# Side-chain replacements in a nanobody against a bacterial nuclease

A lysine near the C-terminus, set between another lysine and a cysteine, was the most distinctive residue of the site on this target, a bacterial nuclease. All structures and binding effects described here were computed, not measured.

Target sequence: MKKIVLTLLSLLILGTSAAQAETVVFNPNSKIYHKLSCHSAQICKVCIKIDKQEAIKRGGRPCKKCGG

Starting nanobody (VHH) sequence: QVQLQESGGGLVQAGGSLRLSCAASGNTSSILWEGWYRQAPGKERELVASIHRSGSANYADSVKGRFTISRDNAKNTVYLQMNSLKPEDTAVYYCAALLIRPGGYPDDDDDEFGYWGQGTQVTVSS

Predicted starting complex, target first:
């Protein structure tokens, strides 16, 4: 039981530890976040650059055109 | 209204290549984005590649460097060139289109593709 709990916790930690800090372009109105290179990001006047995890915390979802 | 028809799917060995085609008909001058999505059994549909009418392209990280999306405007056809295919690329591939909406939204943030093809099966054997 204790070994199973540690294994699950380790997998969760590795999953989060493997994530790099990543800047996205976030539309606070639509809640869509884009890759920096996305055409929609390049023309979005209301968008802000923030960390991807912060965009997700604010209810963001990845853009279906670029993958976020 | 647009109609999309995919072709070019099939069975191929790992390391091989396929070229998918998506022919569009109807109100093709209103197409703003076209894309390829795929769905493997038991998985959610995922973006593979997309292309804006200006020519800007996006790729999923899993296919970048191996797949190329392109458009032939004279034929109203979008292609997906798939090289170095792997068994994990096995899926049904769908073409999709997003049209410019009349009186629509000023910030080009719409990402809901409203028009879809029937899908074409790609199977990569190991």

Numbering runs sequentially along each chain, and all replacements were in the nanobody. Initially, binder Trp33, Ser50, Asn58 and Phe113 gathered around that lysine, target Lys65. The acidic CDR3 also reached target Arg61, Lys64 and a polar patch of Asn27, Ser30 and His34.

## Step 1: Asp109Leu+Asp111Leu

With Asp109Leu+Asp111Leu, predicted binding got worse, and no reliable pose emerged. In CDR3, Asp109 had hydrogen-bonded to the target's polar patch, and Asp111 had formed a salt bridge with target Arg61. Leucine can do neither, which probably explained the decline. The starting design was retained.

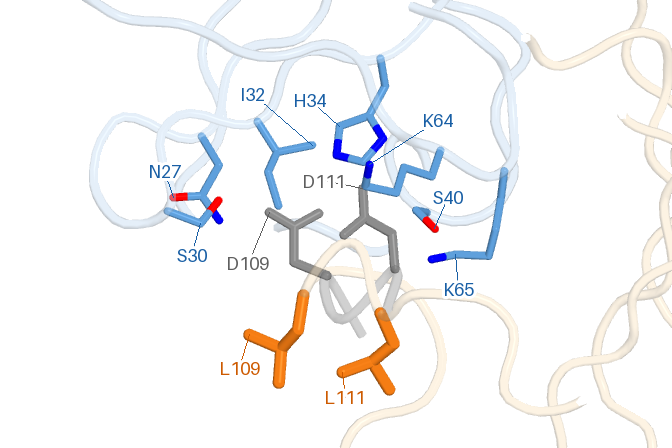
Asp109Leu+Asp111Leu near target Asn27, Ser30, His34 and Lys64, with old side chains gray, new ones orange and target residues blue. Each close-up shows one of several predicted models, with close polar atoms joined by dashes; the description keeps to bonds found in a majority of the models.

## Step 2: Ser50Leu

Ser50Leu seemed highly unfavorable to predicted binding and was discarded. The small CDR2 serine had hydrogen-bonded to the backbone of target Lys65. Leucine lacks the hydroxyl and may have crowded that backbone, though the variant could not be placed with confidence.

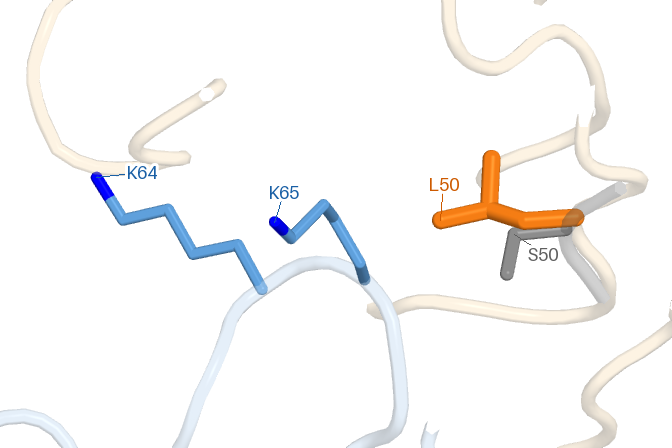
Ser50Leu, overlaid on the earlier pose, beside target Lys64 and Lys65.

## Step 3: Ser50Arg+Asp110Gln

For predicted binding, Ser50Arg+Asp110Gln was severely detrimental, leaving no dependable pose. Arginine put bulk and positive charge where serine had met target Lys65. Asp110 in CDR3 had bonded to that lysine through its backbone, which glutamine retains, but the replacement removed a negative charge. Either change could have been responsible, and neither was kept.

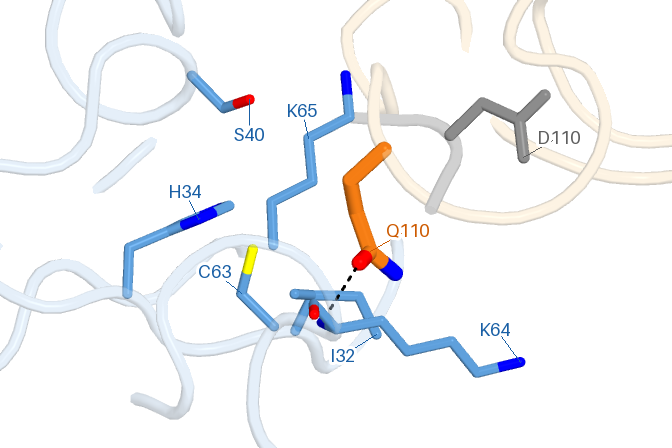
Asp110Gln near target His34, Lys64 and Lys65.

## Step 4: Leu98Asp+Phe113Trp

The variant carrying Leu98Asp+Phe113Trp was a stronger predicted binder and became the best design so far. Leu98 in CDR3 had made no lasting contact, whereas Asp98 lay against target Lys65 and formed a salt bridge with it. Trp113 preserved the phenylalanine's packing on Lys65 and added a hydrogen bond to the target's Lys64 backbone, presumably through its indole NH. Binder Tyr59 and Asp61 lost their bonds to target Lys35, apparently an affordable loss.

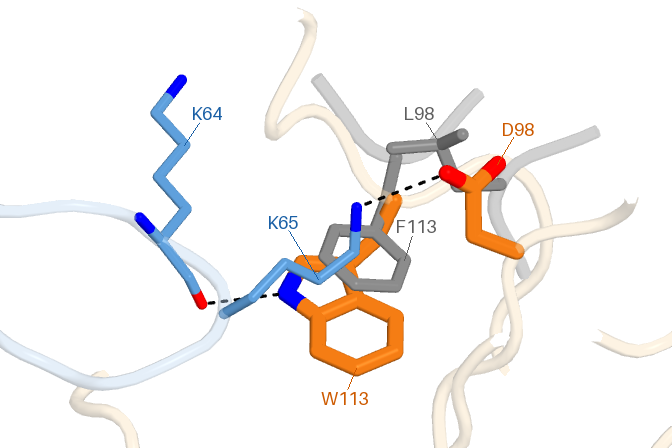
Leu98Asp+Phe113Trp beside target Lys64 and Lys65.

## Step 5: Asn58Met+Trp113Lys

Asn58Met+Trp113Lys appeared to leave predicted affinity far lower and was dropped. Asn58 in CDR2 had rested on target Cys66, and Trp113 on target Lys65. No trustworthy pose remained, but trading an aromatic ring for a positive charge beside the target's lysines was a plausible cause.

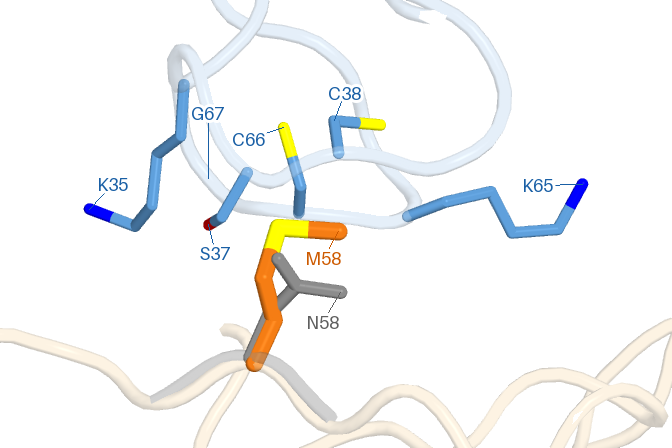
Asn58Met, overlaid on the earlier pose, near target Ser37, Cys38 and Cys66.

## Step 6: Asn58Tyr+Tyr105Asp

When it came to Asn58Tyr+Tyr105Asp, predicted binding got better, and both were carried forward. Tyr58 kept the contact with target Cys66, extended across Ser37 and Cys38, and hydrogen-bonded to the backbone of Ser37 and His39. A long ring with a polar tip seemed to suit this surface.

CDR3 position 105 had no stable contact before or after. However, neighboring Pro106 gained packing on target Ile43, and Asp107 gained hydrogen bonds to target Asn27 and Val46, so either replacement may have helped.

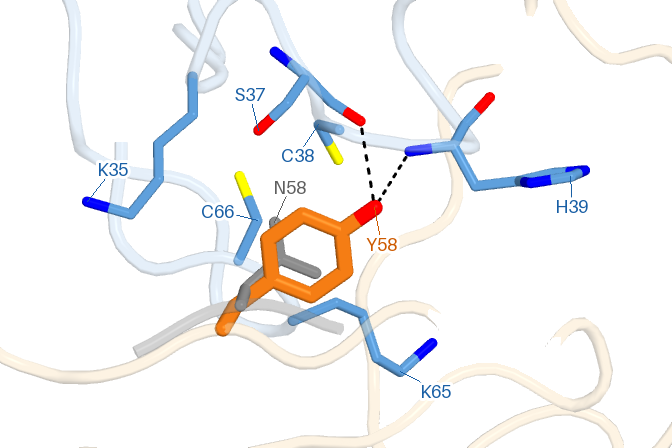
Asn58Tyr near target Ser37, Cys38, His39 and Cys66.

## Step 7: Gly114Pro

Placed in the best design so far, Gly114Pro seemed favorable to predicted binding and was adopted. Neither residue engaged the target, and binder Glu112 lost its packing on target Lys64, so the contacts did not explain the gain. Proline may have stiffened CDR3 next to Trp113.

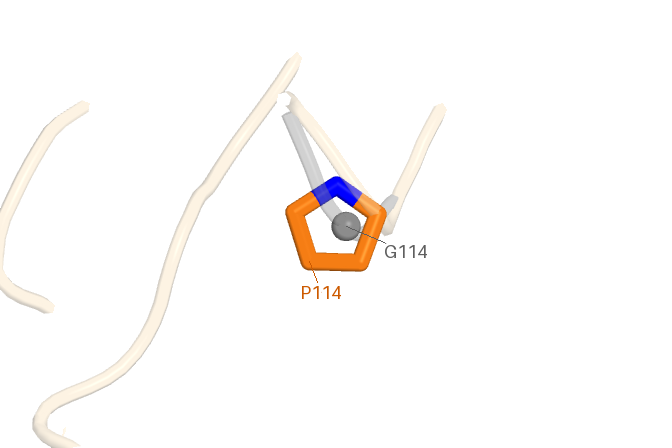
Gly114Pro, with no target residue close enough to be drawn.

## Step 8: Trp33Arg+Tyr59Phe

Trp33Arg+Tyr59Phe was strongly detrimental to modelled binding and was rejected, with its pose unresolved. Trp33 in CDR1 had lain against target Lys65, while Tyr59 in CDR2 had only grazed target Lys35. Arginine, replacing a ring with a like charge beside Lys65, was the likelier cause, although it was not tested alone.

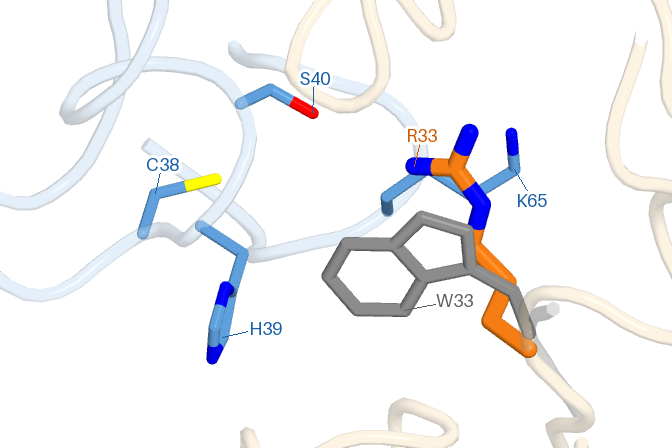
Trp33Arg, overlaid on the earlier pose, near target His39 and Lys65.

## Step 9: Tyr58Asn+Trp113Pro

As a variant of the best design so far, Tyr58Asn+Trp113Pro was a far weaker predicted binder and was set aside. It removed the rings that had covered target Ser37, Cys38, Lys64 and Lys65, and no credible pose survived. Earlier designs had held a pose with Asn58, which cast suspicion on Pro113, a residue with neither an aromatic face nor an NH donor.

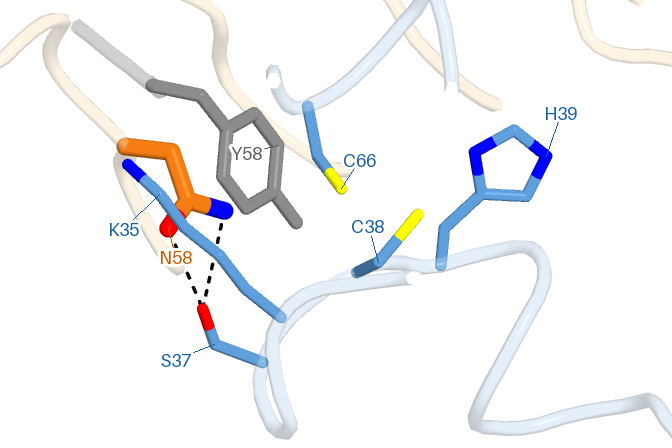
Tyr58Asn near target Ser37, Cys38, His39 and Cys66.

## Step 10: Tyr58Asn+Asp109Trp

It would seem that Tyr58Asn+Asp109Trp left predicted affinity lower, and the pair was not kept. Asn58 reached only target Cys66, giving up the tyrosine's hydrogen bonds. Trp109 merely brushed target Ile32, whereas aspartate had bonded to Asn27, Ser30 and His34. Both losses probably mattered.

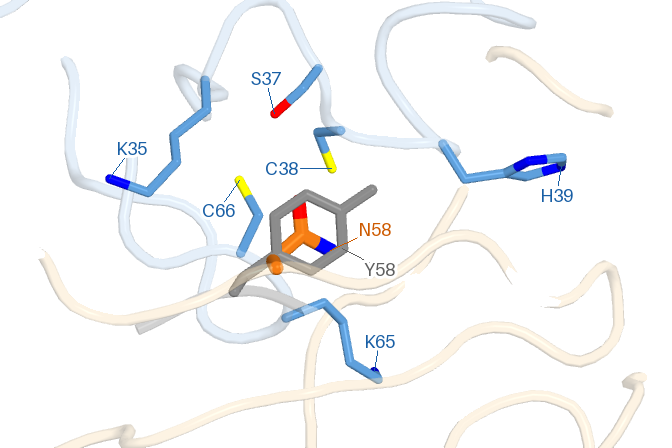
Tyr58Asn beside target Ser37, Cys38, Lys65 and Cys66.

## Step 11: Pro106Arg+Asp111Glu

With Pro106Arg+Asp111Glu, predicted binding got much worse, and neither was retained. Glu111 reproduced the aspartate's contacts, including the salt bridge to target Arg61. Arg106, however, gave up proline's packing on target Ile43 and brought positive charge close to Lys65, while binder Asp107 lost its bonds to target Asn27 and Lys45. Repulsion and a disturbed loop were the likely explanations.

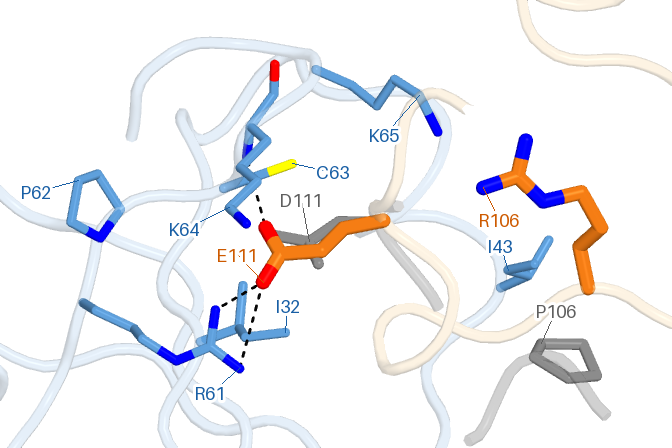
Pro106Arg+Asp111Glu near target Ile43, Arg61, Lys64 and Lys65.

## Step 12: Asp107Leu+Glu112Ile

Asp107Leu+Glu112Ile seemed unfavorable to computed binding and was discarded. Leu107 kept none of the aspartate's contacts with target Asn27, Lys45 and Val46, and binder Pro106 left target Ile43. Ile112 retained a backbone hydrogen bond to target Lys65 but could not replace the salt bridge with Lys64. The pair did not reveal which loss mattered more.

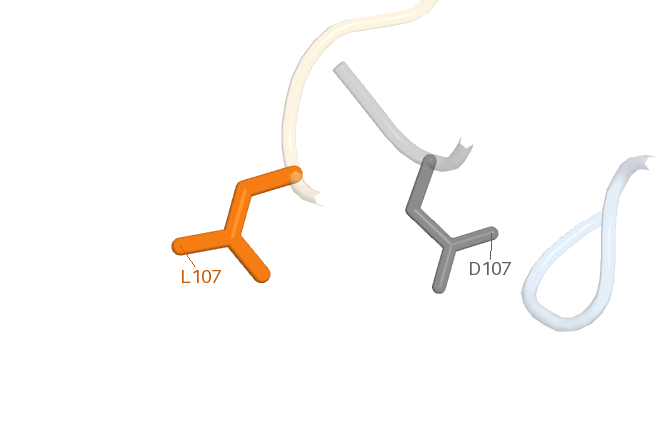
Asp107Leu, with the earlier binder overlaid on the new pose and no target residue near enough to be drawn.

## Step 13: Tyr58Asp+Trp113Phe

For predicted binding, Tyr58Asp+Trp113Phe was highly detrimental and was dropped. Asp58 hydrogen-bonded to target Ser37 and touched Cys66, but no longer reached Cys38 or His39. Phe113 still lay on target Lys65 but lost hold of Lys64. Both smaller side chains thus engaged less of the target.

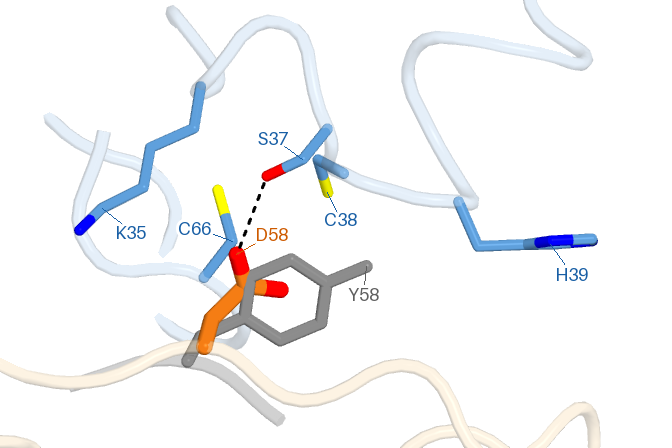
Tyr58Asp near target Ser37, Cys38, His39 and Cys66.

## Step 14: Asp109Leu+Trp113Gln

The Asp109Leu+Trp113Gln variant was a much weaker predicted binder, lacked a reliable pose and was rejected. Leucine could not bond to the target's polar patch as aspartate had. Glutamine can donate a hydrogen bond, but probably could not replace the broad ring lying against target Lys64 and Lys65.

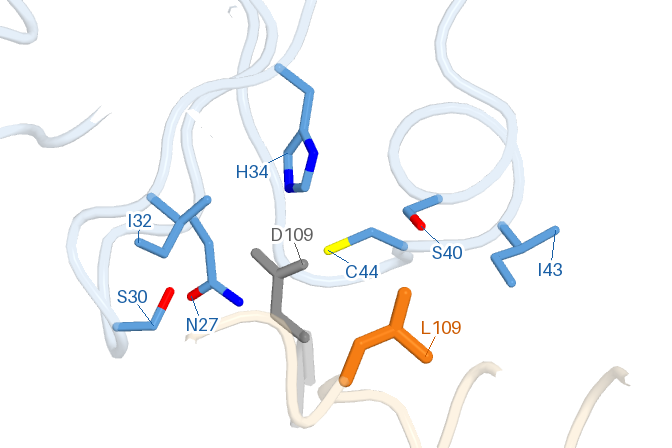
Asp109Leu near target Asn27, Ser30, Ile32 and His34.

## Step 15: Ser56Thr+Trp113Glu

Ser56Thr+Trp113Glu appeared to leave predicted affinity far lower and was not kept. Ser56 in CDR2 had only skimmed target His39, and threonine was a conservative change, so the loss of a convincing pose more probably came from Glu113. A complementary charge seemed no substitute for aromatic packing on the target's lysines.

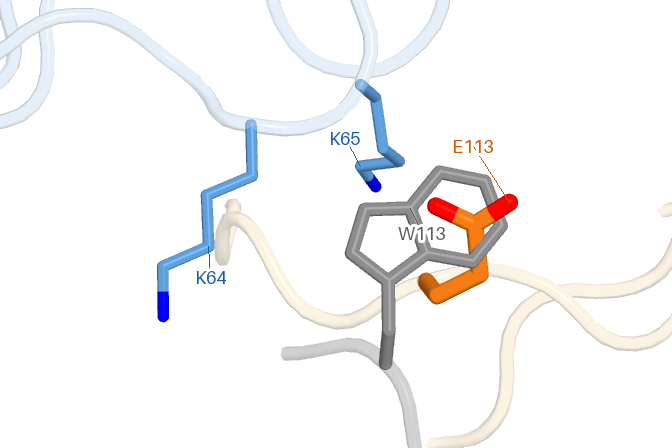
Trp113Glu beside target Lys64 and Lys65.

## Step 16: Trp113Phe

When it came to Trp113Phe alone, predicted binding got worse, so tryptophan stayed. Phenylalanine preserved packing on target Lys65 but lost both the packing and the hydrogen bond at Lys64, suggesting that the larger ring and its NH mattered. The decline was smaller than in step 13, implying that Tyr58Asp had carried its own cost there.

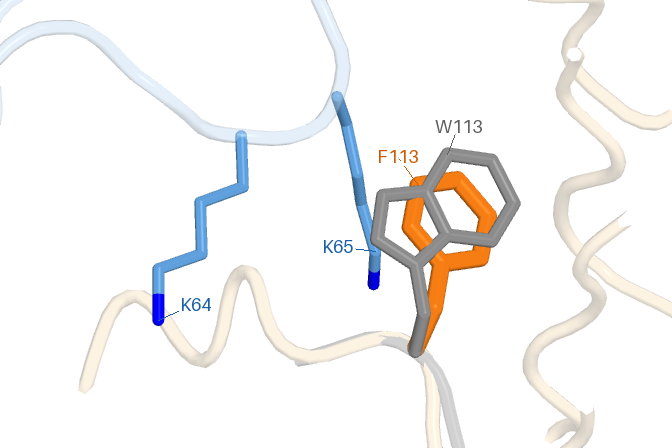
Trp113Phe beside target Lys64 and Lys65.

## Step 17: Asp107Ser+Glu112Asp

Asp107Ser+Glu112Asp seemed inconsequential for predicted binding, and the best design so far remained unchanged. Ser107 lost the contacts with target Asn27, Lys45 and Val46, and binder Pro106 again left target Ile43. Asp112, however, preserved the salt bridge to target Lys64. Compared with step 12, this suggested that the charge at position 112 mattered more than the contacts of Asp107, although serine may simply have been better tolerated than leucine.

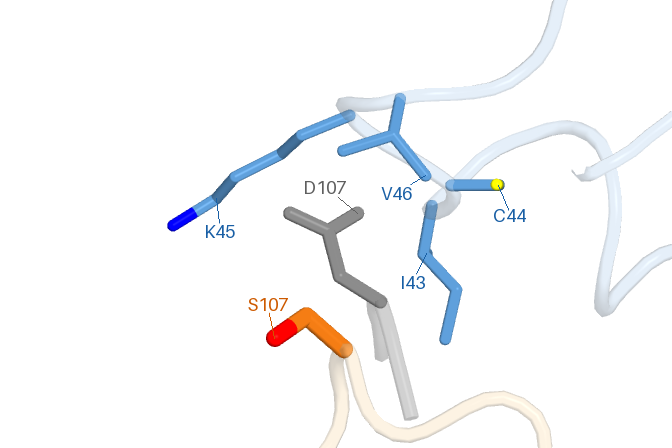
Asp107Ser near target Ile43, Lys45 and Val46.

## Step 18: Asp109Val

For predicted binding, Asp109Val was detrimental and was discarded. Valine touched target Ser30 but made none of the aspartate's hydrogen bonds to Asn27, Ser30 and His34, and binder Pro106 and Asp107 also lost contacts. This single replacement supported the inference that the patch needed a polar partner, consistent with the leucine and tryptophan variants.

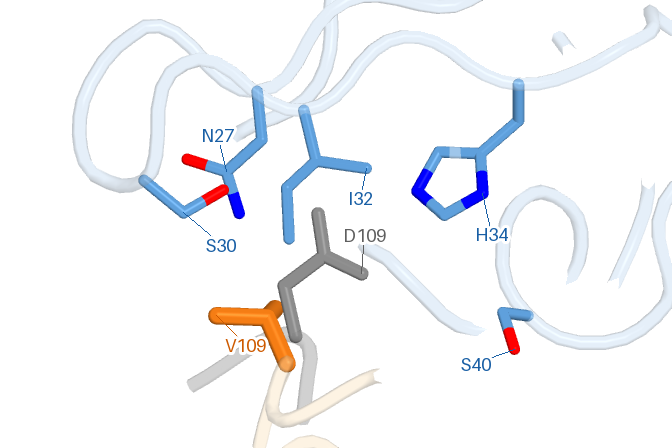
Asp109Val near target Asn27, Ser30, Ile32 and His34.

## The final design and what the predictions favored

The best design overall came from step 7 and carried Asn58Tyr+Leu98Asp+Tyr105Asp+Phe113Trp+Gly114Pro. Its predicted binding was far better than that of the starting nanobody, and its interface was modelled with moderate confidence.

Final sequence: QVQLQESGGGLVQAGGSLRLSCAASGNTSSILWEGWYRQAPGKERELVASIHRSGSAYYADSVKGRFTISRDNAKNTVYLQMNSLKPEDTAVYYCAADLIRPGGDPDDDDDEWPYWGQGTQVTVSS

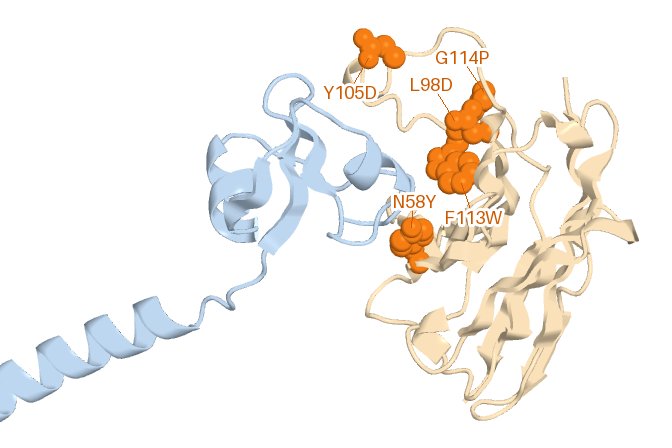
The whole final complex, with the target pale blue, the binder pale orange and side chains that differ from the start as orange spheres.

The predictions favored a binder that surrounded target Lys64 and Lys65 with aromatic rings and acidic groups. Tryptophan was preferred at binder position 113, where it both packed and hydrogen-bonded. Trp33 and Asp98 also lay against Lys65, though neither was varied alone, and a small serine at position 50 suited that lysine's backbone.

Around this core, the models favored tyrosine at binder position 58, spanning target Ser37 to His39 and Cys66, and aspartate at 109 for the polar patch. Acids at 111 and 112 paired with target Arg61 and Lys64, with either aspartate or glutamate making the salt bridge. Proline at 114 helped without touching the target, whereas the contacts of Asp107 appeared dispensable.

The changes to avoid, according to these predictions, were positive charge near the target's lysines, bulk at binder position 50, loss of the rings at 58 and 113, and hydrophobic residues in place of the acids at 109, 111 and 112, although several of these were tested only in pairs.